Researcher: The binder covers a surface of a bacterial 5'-nucleotidase made up of a strand, a neighbouring helix and nearby loops.

The target sequence is MQPDLKDYLVVGISSRALFDLEKENKIYEEKGLQEYCRYQIEHENEILKPGAGFQLVKALLRINSLVSSGRKIEVIIMSRNSADTSLRIFNSIEHYGLDITL

The starting minibinder is SEEERRRREAAKELLRMALPELKRLAAEQPRPADQRYIRALEAVINSPNAGLRPMPGGRKVLYITADLKVPPESALN

Predicted complex (target, then binder):
């Protein structure tokens, strides 16, 4: 029986690795959490550009399309974003067609 | 235990499958961080425990951060 590899690997990626959040990180560092949150909510429909880890995530997700027994790698977002600030992250994920849940 | 070892090796096998794909993407569209991610992935694959943490239910977790430091001895990120 082939092992179900989905049960063995979860990849937790920070939003800063998946997308380019350099400007937003500077806002957080210089002006604090509340200003960061306000900025991200205000810009929730602006699609983020790929970050340094974007290619790695694409490579990992490619494996799920190469195996016949369904998803083997689950990718989840690890960040300090609230539910409201996560909308920009989700909109960007949807834009790029990435199979990342929650 | 034998089951934990089997799960760790299964997770490493998934990473081994992803490594050529990452190398292909890096060759097609070079990005500054690609070589660091390639080396970090190779370190996880070749190490007994680096980078793969246990989760409830027996799954393994790989953590990826923006500066992707593979902790060869300790630290997360």
């Amino acid at each position: 029986m082939q092992p179900d590899l989905k049960d063995y690997l979860v990849v937790g990626i920070s939003s800063r690795a998946l997308f380019d959040l350099e400007k937003e990180n500077k806002i957080y560092e210089e002006k604090g959490l509340q200003e960061y949150c306000r900025y991200q909510i205000e810009h929730e429909n602006e699609i983020l550009k790929p970050g340094a880890g974007f290619q790695l995530v694409k490579a990992l997700l490619r494996i799920n399309s190469l195996v016949s027994s369904g998803r083997k790698i689950e990718v989840i977002i690890m960040s300090r974003n609230s539910a409201d600030t996560s909308l920009r992250i989700f909109n960007s994920i949807e834009h790029y067609g990435l199979d990342i849940t929650l | 235990s034998e089951e934990e070892r089997r799960r760790r090796e299964a997770a490493k096998e998934l990473l081994r499958m992803a490594l050529p794909e990452l190398k292909r993407l890096a060759a097609e569209q070079p990005r500054p961080a690609d070589q660091r991610y390639i080396r970090a992935l190779e370190a996880v694959i070749n190490s007994p425990n680096a980078g793969l943490r246990p989760m409830p239910g027996g799954r393994k977790v790989l953590y990826i951060t923006a500066d992707l430091k593979v902790p060869p001895e300790s630290a997360l990120n």

Modeller: The binder's first two helices lie against that surface, and its second strand pairs with the target's backbone around V10 and G12. All structures and outcomes here are computed rather than measured, so real binding may differ.

Researcher: The first round changes binder loop residue Q29, which grazes target Q55. Is Q29A an upgrade?

Modeller: No, it is predicted to be more of a sidegrade, so the starting design stays. Alanine also grazes Q55, suggesting that the longer side chain adds little.

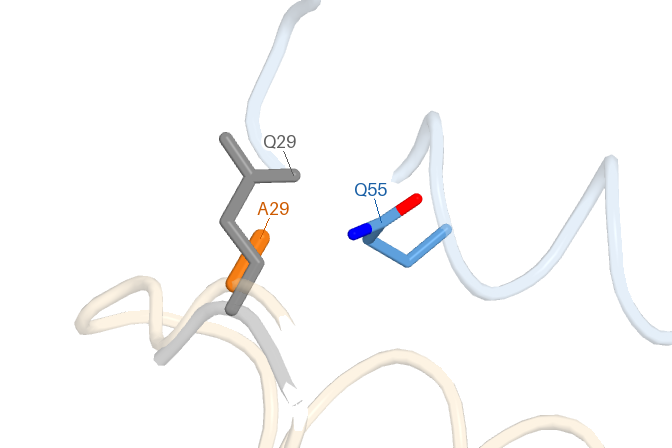
Q29A beside target Q55, with the old side chain gray, the new one orange and the target blue. Each close-up shows one of several predicted models, with close polar atoms joined by dashes; the text goes by what most predictions agree on, which may be fewer bonds.

Researcher: Binder strand residue V61 brushes target V10 and G12, while loop residue A66 rests on target R16 and A17. What happens to affinity with V61K and A66L?

Modeller: Predicted affinity holds steady, and neither is kept. The binder shifts: K61 hydrogen-bonds to target Y8, L66 meets target V11 and L56, and the strand changes backbone partners. It seems to trade one arrangement for a comparable one.

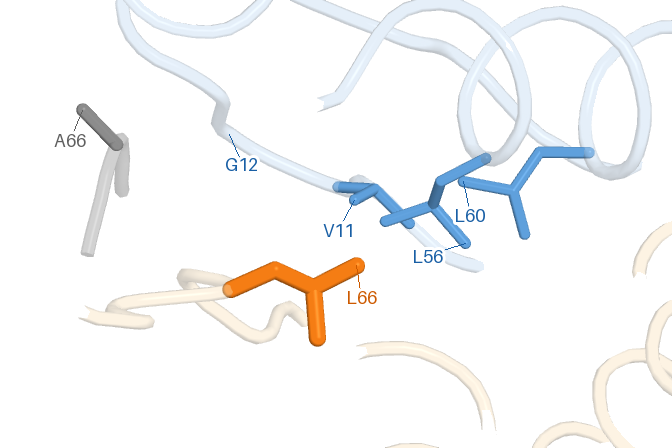
A66L with target V11, G12, L56 and L60, the old binder overlaid on the new pose.

Researcher: D34, in the binder's second helix, skims target Q55. Binder strand residue R59 lies against target D7, Y8 and V10 and forms a salt bridge with E74. Do D34S and R59P disrupt association?

Modeller: No, modelled association is promoted, and both carry forward. S34 hydrogen-bonds to Q55, as do the backbones of binder L25 and Q29, while P59 has no stable contact at this stage. The small serine may let Q55 settle among these partners, but neither mutation is tested alone.

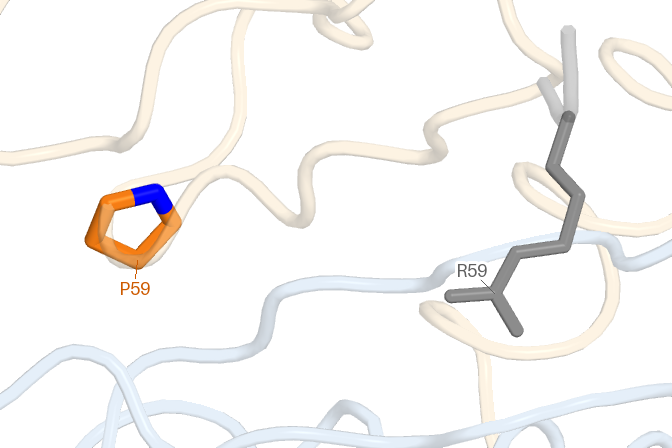
R59P, with the old binder overlaid on the new pose.

Researcher: L41, also in the binder's second helix, sits against target L56. True or false: L41R would cost some binding.

Modeller: True, a great deal of predicted binding is lost, so leucine stays. The variant cannot be placed reliably on the target, leaving its contacts unknown. Burying a charge in a hydrophobic spot is a plausible cause.

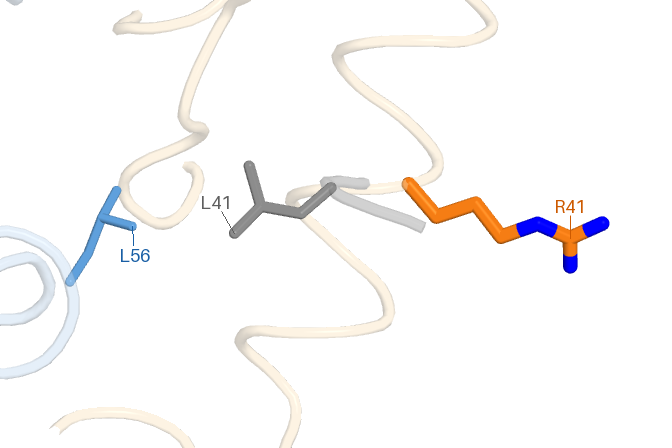
L41R near target L56, with the variant overlaid on the earlier pose.

Researcher: In the best design so far, binder strand residue K60 has no lasting target contact. With K60F, would binding get stronger?

Modeller: No, it is expected to stay about the same, and the mutation is dropped. F60 makes a backbone hydrogen bond with target V10, which needs no aromatic ring.

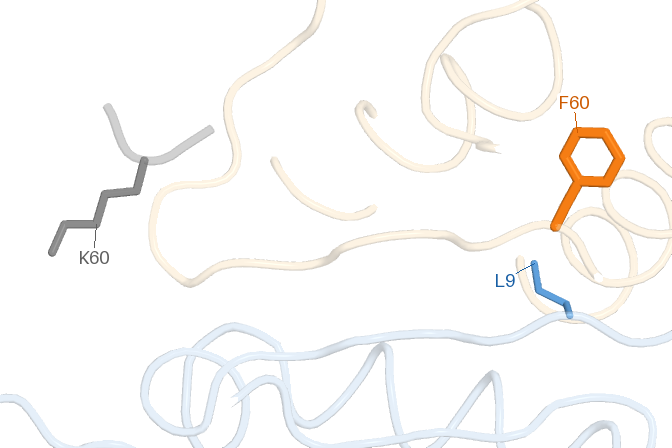
K60F near target L9, with the old binder overlaid on the new pose.

Researcher: On that binder strand, L62 now only brushes target V11 and G12, and K60 still lacks a steady partner. Is K60M with L62M an upgrade?

Modeller: Yes, a predicted upgrade, and both are kept. M60 pairs with the backbone of target V10, and M62 with that of V10 and G12. The M62 side chain also nestles against target V11 and L60. Flexible methionine may fit well between the target's strand and helix, though the credit belongs to the pair.

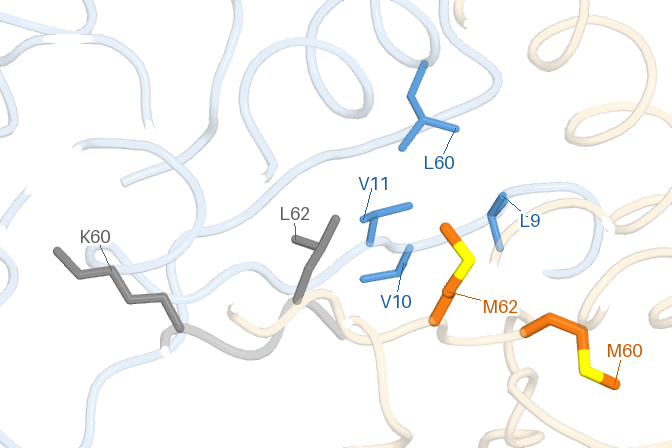
K60M and L62M with target L9, V10, V11 and L60, the old binder overlaid on the new pose.

Researcher: A11, in the binder's first helix, just reaches target L9. What does A11F do to affinity?

Modeller: Computed affinity holds steady, so alanine stays. The ring rests on L9, but binder L15 loses its contact there. Gains and losses along the helix may cancel.

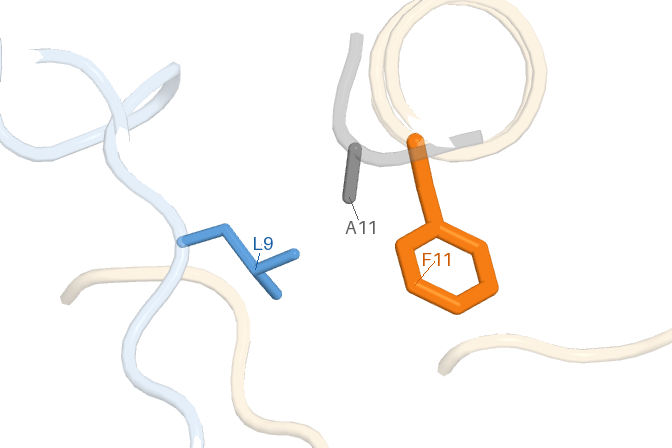
A11F beside target L9.

Researcher: Binder A11 still grazes target L9, and binder loop residue G57 grazes target K6. Do A11M and G57W disrupt association?

Modeller: Yes, association is predicted to suffer, and both are dropped. M11 contacts target D7, Y8 and L9, while W57 hardly reaches target L5. Binder R6 loses its salt bridge to D7, which may outweigh the added packing.

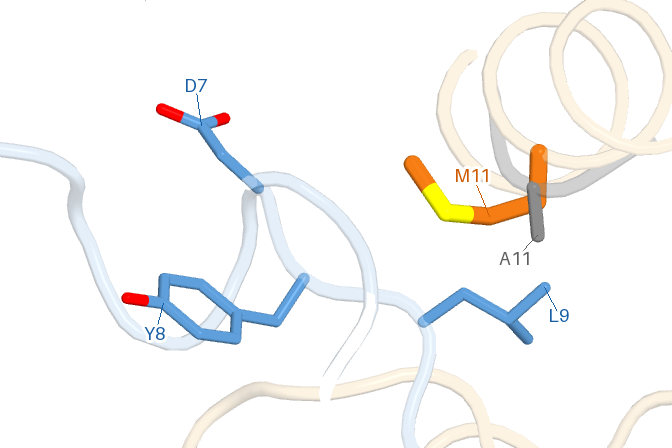
A11M with target D7, Y8 and L9.

Researcher: Binder loop residue K69 has no consistent target contact. True or false: K69D would cost binding.

Modeller: False; predicted binding is retained, though the mutation is not adopted. Aspartate only skims target R16, probably too loosely for their opposite charges to help.

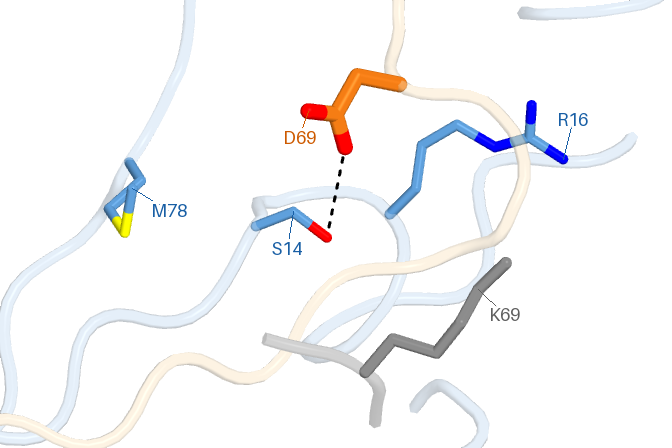
K69D with target S14, R16 and M78, the old binder overlaid on the new pose.

Researcher: In the binder's first helix, L14 lies against target K72 and I73, and M17 against target I63 and V67. Would L14D with M17N strengthen binding?

Modeller: No, it is expected to weaken instead, so neither stays. D14 still touches I73 and gains a salt bridge with target R71, but N17 scarcely reaches I63. The charge pair apparently cannot replace the hydrophobic cover of the original side chains.

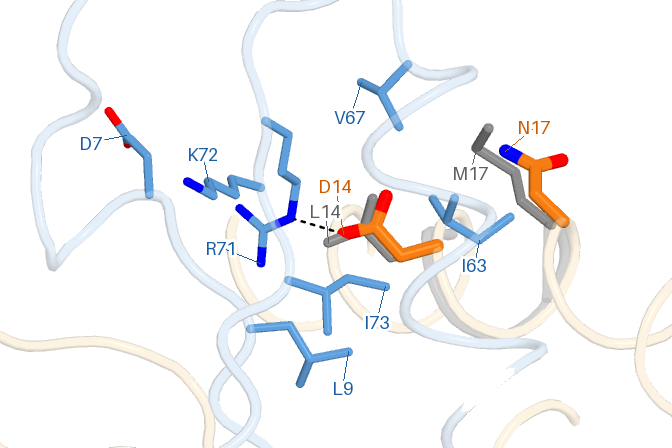
L14D and M17N among target residues including I63, V67, R71, K72 and I73.

Researcher: Binder strand residue Y63 leans on target M78, while binder K69 has no steady partner. Is Y63F with K69D an upgrade?

Modeller: No, the prediction is a sidegrade, and both are set aside. F63 keeps the M78 contact and D69 makes no stable one, so the tyrosine hydroxyl looks dispensable.

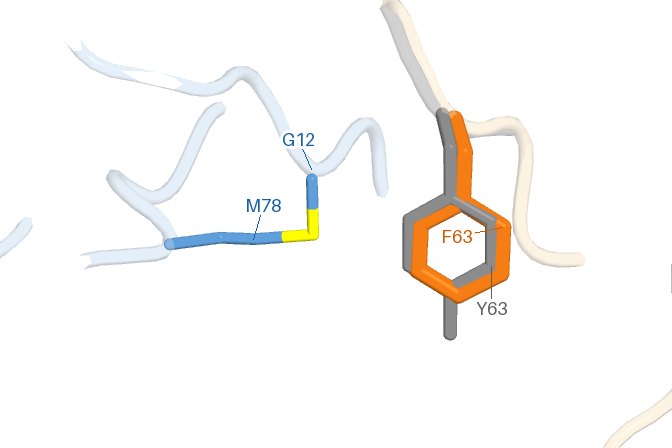
Y63F with target G12 and M78.

Researcher: Binder loop residue A75 makes no lasting contact with the target. What happens to affinity with A75L?

Modeller: Predicted affinity rises, and L75 joins the best design so far. Yet leucine has no lasting target contact either. Binder R7 approaches the like-charged target K6, and binder I64 loses a backbone bond to target S14. These contacts do not explain the gain.

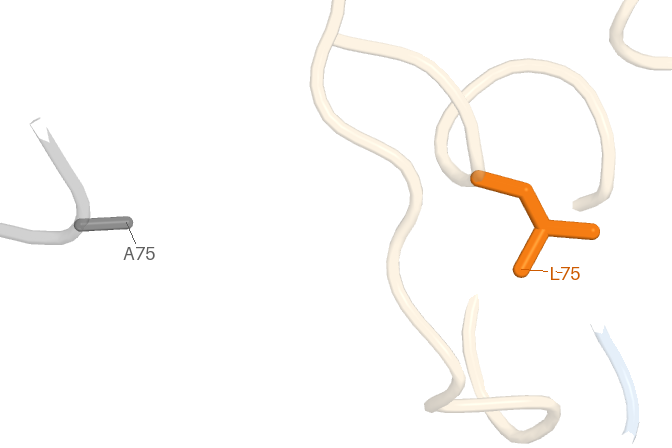
A75L, with the old binder overlaid on the new pose.

Researcher: Binder Q29 now bonds to target Q55 through its backbone, and binder strand residue G58 brushes target L5 and K6. Do Q29L and G58A disrupt association?

Modeller: Yes, modelled association is severely disrupted, and both are dropped. L29 keeps the backbone bond, A58 has no steady contact, and binder L68 leaves target A52. Such modest changes do not readily account for so large a loss.

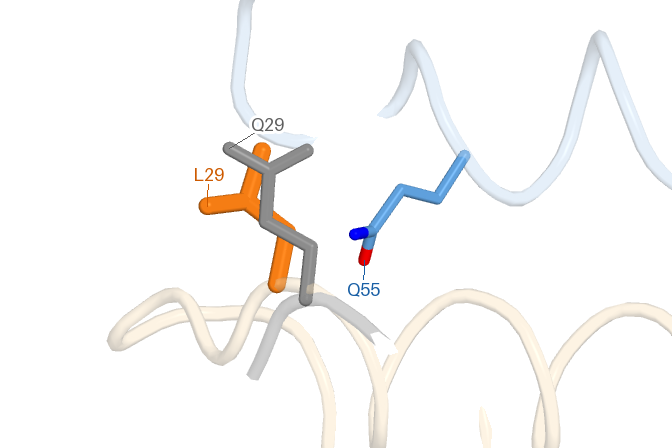
Q29L beside target Q55.

Researcher: A33, in the binder's second helix, rests on target A52, and binder M60 pairs with target V10. True or false: A33S with M60I would cost binding.

Modeller: True, predicted binding is lost, so neither is kept. S33 adds a hydrogen bond to the A52 backbone, and I60 adds a backbone bond to target Y8 and packing against L9. However, binder R6 loses its salt bridge to target D7, which may contribute.

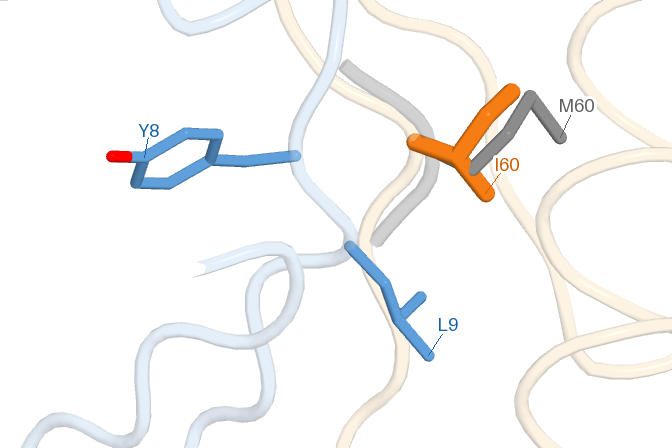
M60I with target Y8 and L9.

Researcher: L25, in the binder's first helix, covers target Q55, K58 and A59, and its backbone bonds to Q55. If the binder carried L25G, would binding get stronger?

Modeller: No, it is predicted to weaken sharply, so leucine stays. The backbone bond survives, but the side-chain packing vanishes. That probably uncovers part of the target's helix, and glycine may also loosen the binder's own.

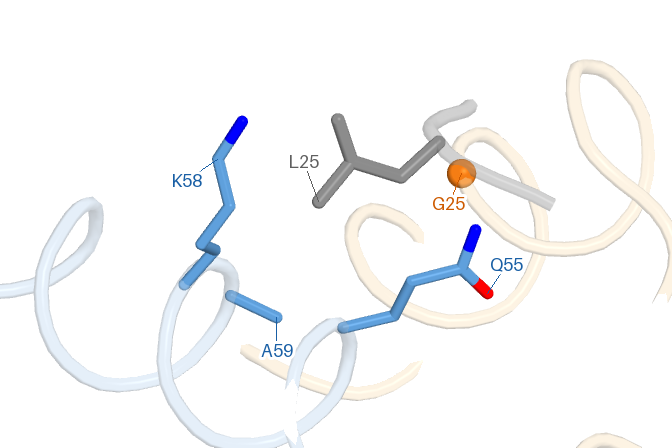
L25G with target Q55, K58 and A59.

Researcher: Binder Q29 still has its backbone bond to target Q55, and binder G58 its light touch on target L5 and K6. Is Q29S with G58S an upgrade?

Modeller: No, a computed sidegrade, and it is not carried forward. The pose shifts, S29 keeps the bond, S58 has no stable contact, and binder E21 gains a salt bridge with target R62. Neither original residue seems essential, although the shift may be compensating.

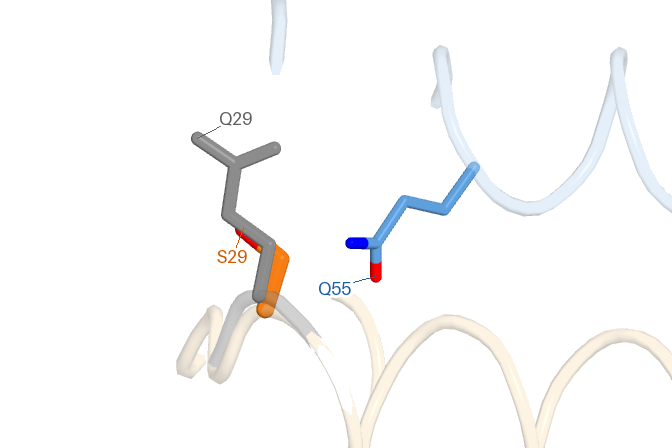
Q29S beside target Q55.

Researcher: Binder G57 grazes target K6, and binder P59 now rests on target Y8 and V10. How does affinity respond to G57E with P59I?

Modeller: Predicted affinity falls, and both are discarded. E57 finds no steady partner, I59 keeps only V10, and binder R6 again loses target D7. Glycine and proline may shape the chain to suit this end of the interface, but their effects cannot be separated.

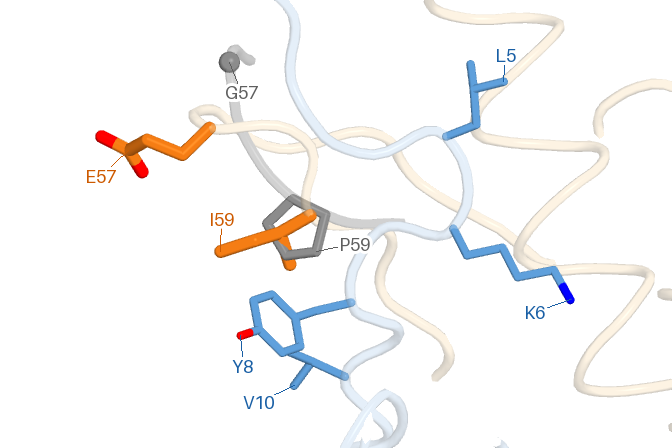
P59I and G57E with target L5, K6, Y8 and V10.

Researcher: Binder loop residue L52 lightly touches target L9. Does L52S disrupt association?

Modeller: Yes, association weakens in the prediction, so leucine remains. S52 has no stable target contact, while binder R31 and Y37 lose packing against target P50 and A52, respectively. Leucine may support the fold that positions them.

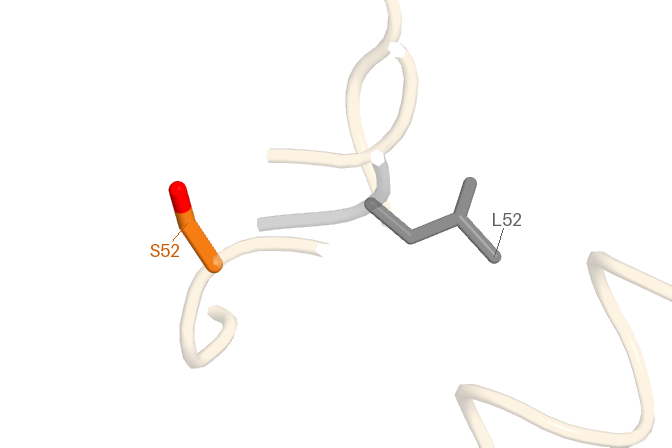
L52S, with the old binder overlaid on the new pose.

Researcher: Which design is best overall?

Modeller: The one carrying D34S, R59P, K60M, L62M and A75L. It is predicted to bind far better than the start, with a confidently modelled interface.

Its sequence is SEEERRRREAAKELLRMALPELKRLAAEQPRPASQRYIRALEAVINSPNAGLRPMPGGPMVMYITADLKVPPESLLN

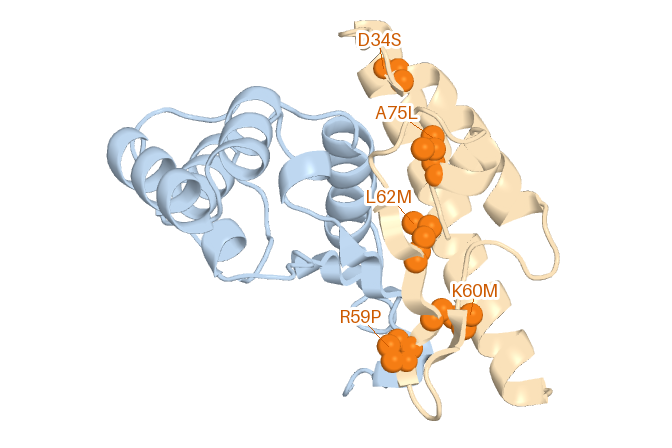
The final complex, with the target pale blue, the binder pale orange and the changed side chains as orange spheres.

Researcher: What does this target want from a binder?

Modeller: The predictions favor hydrophobic cover along the target's helix, from L56 to I63, supplied by binder M17, A18, L22, L25 and Y37, with binder L14 on target I73. They also favor a binder strand paired with target V10 and G12. In the best design, that strand carries methionines at 60 and 62, an aromatic ring at 63 against target M78, and I64 against target V11, I13 and L56.

Among polar contacts, they favor hydrogen bonds around target Q55, including one from the small S34 that arrives together with P59. The salt bridge from binder R6 to target D7 also looks worth preserving, since every round that loses it fares worse. Leucine is preferred at binder 52 and 75, despite little direct contact.

They argue against arginine at binder 41, glycine at 25, polar replacements at 14 and 17 together, and the pairing of Q29L with G58A. Extra contacts alone, such as those from larger side chains at binder 11, do not ensure stronger predicted binding.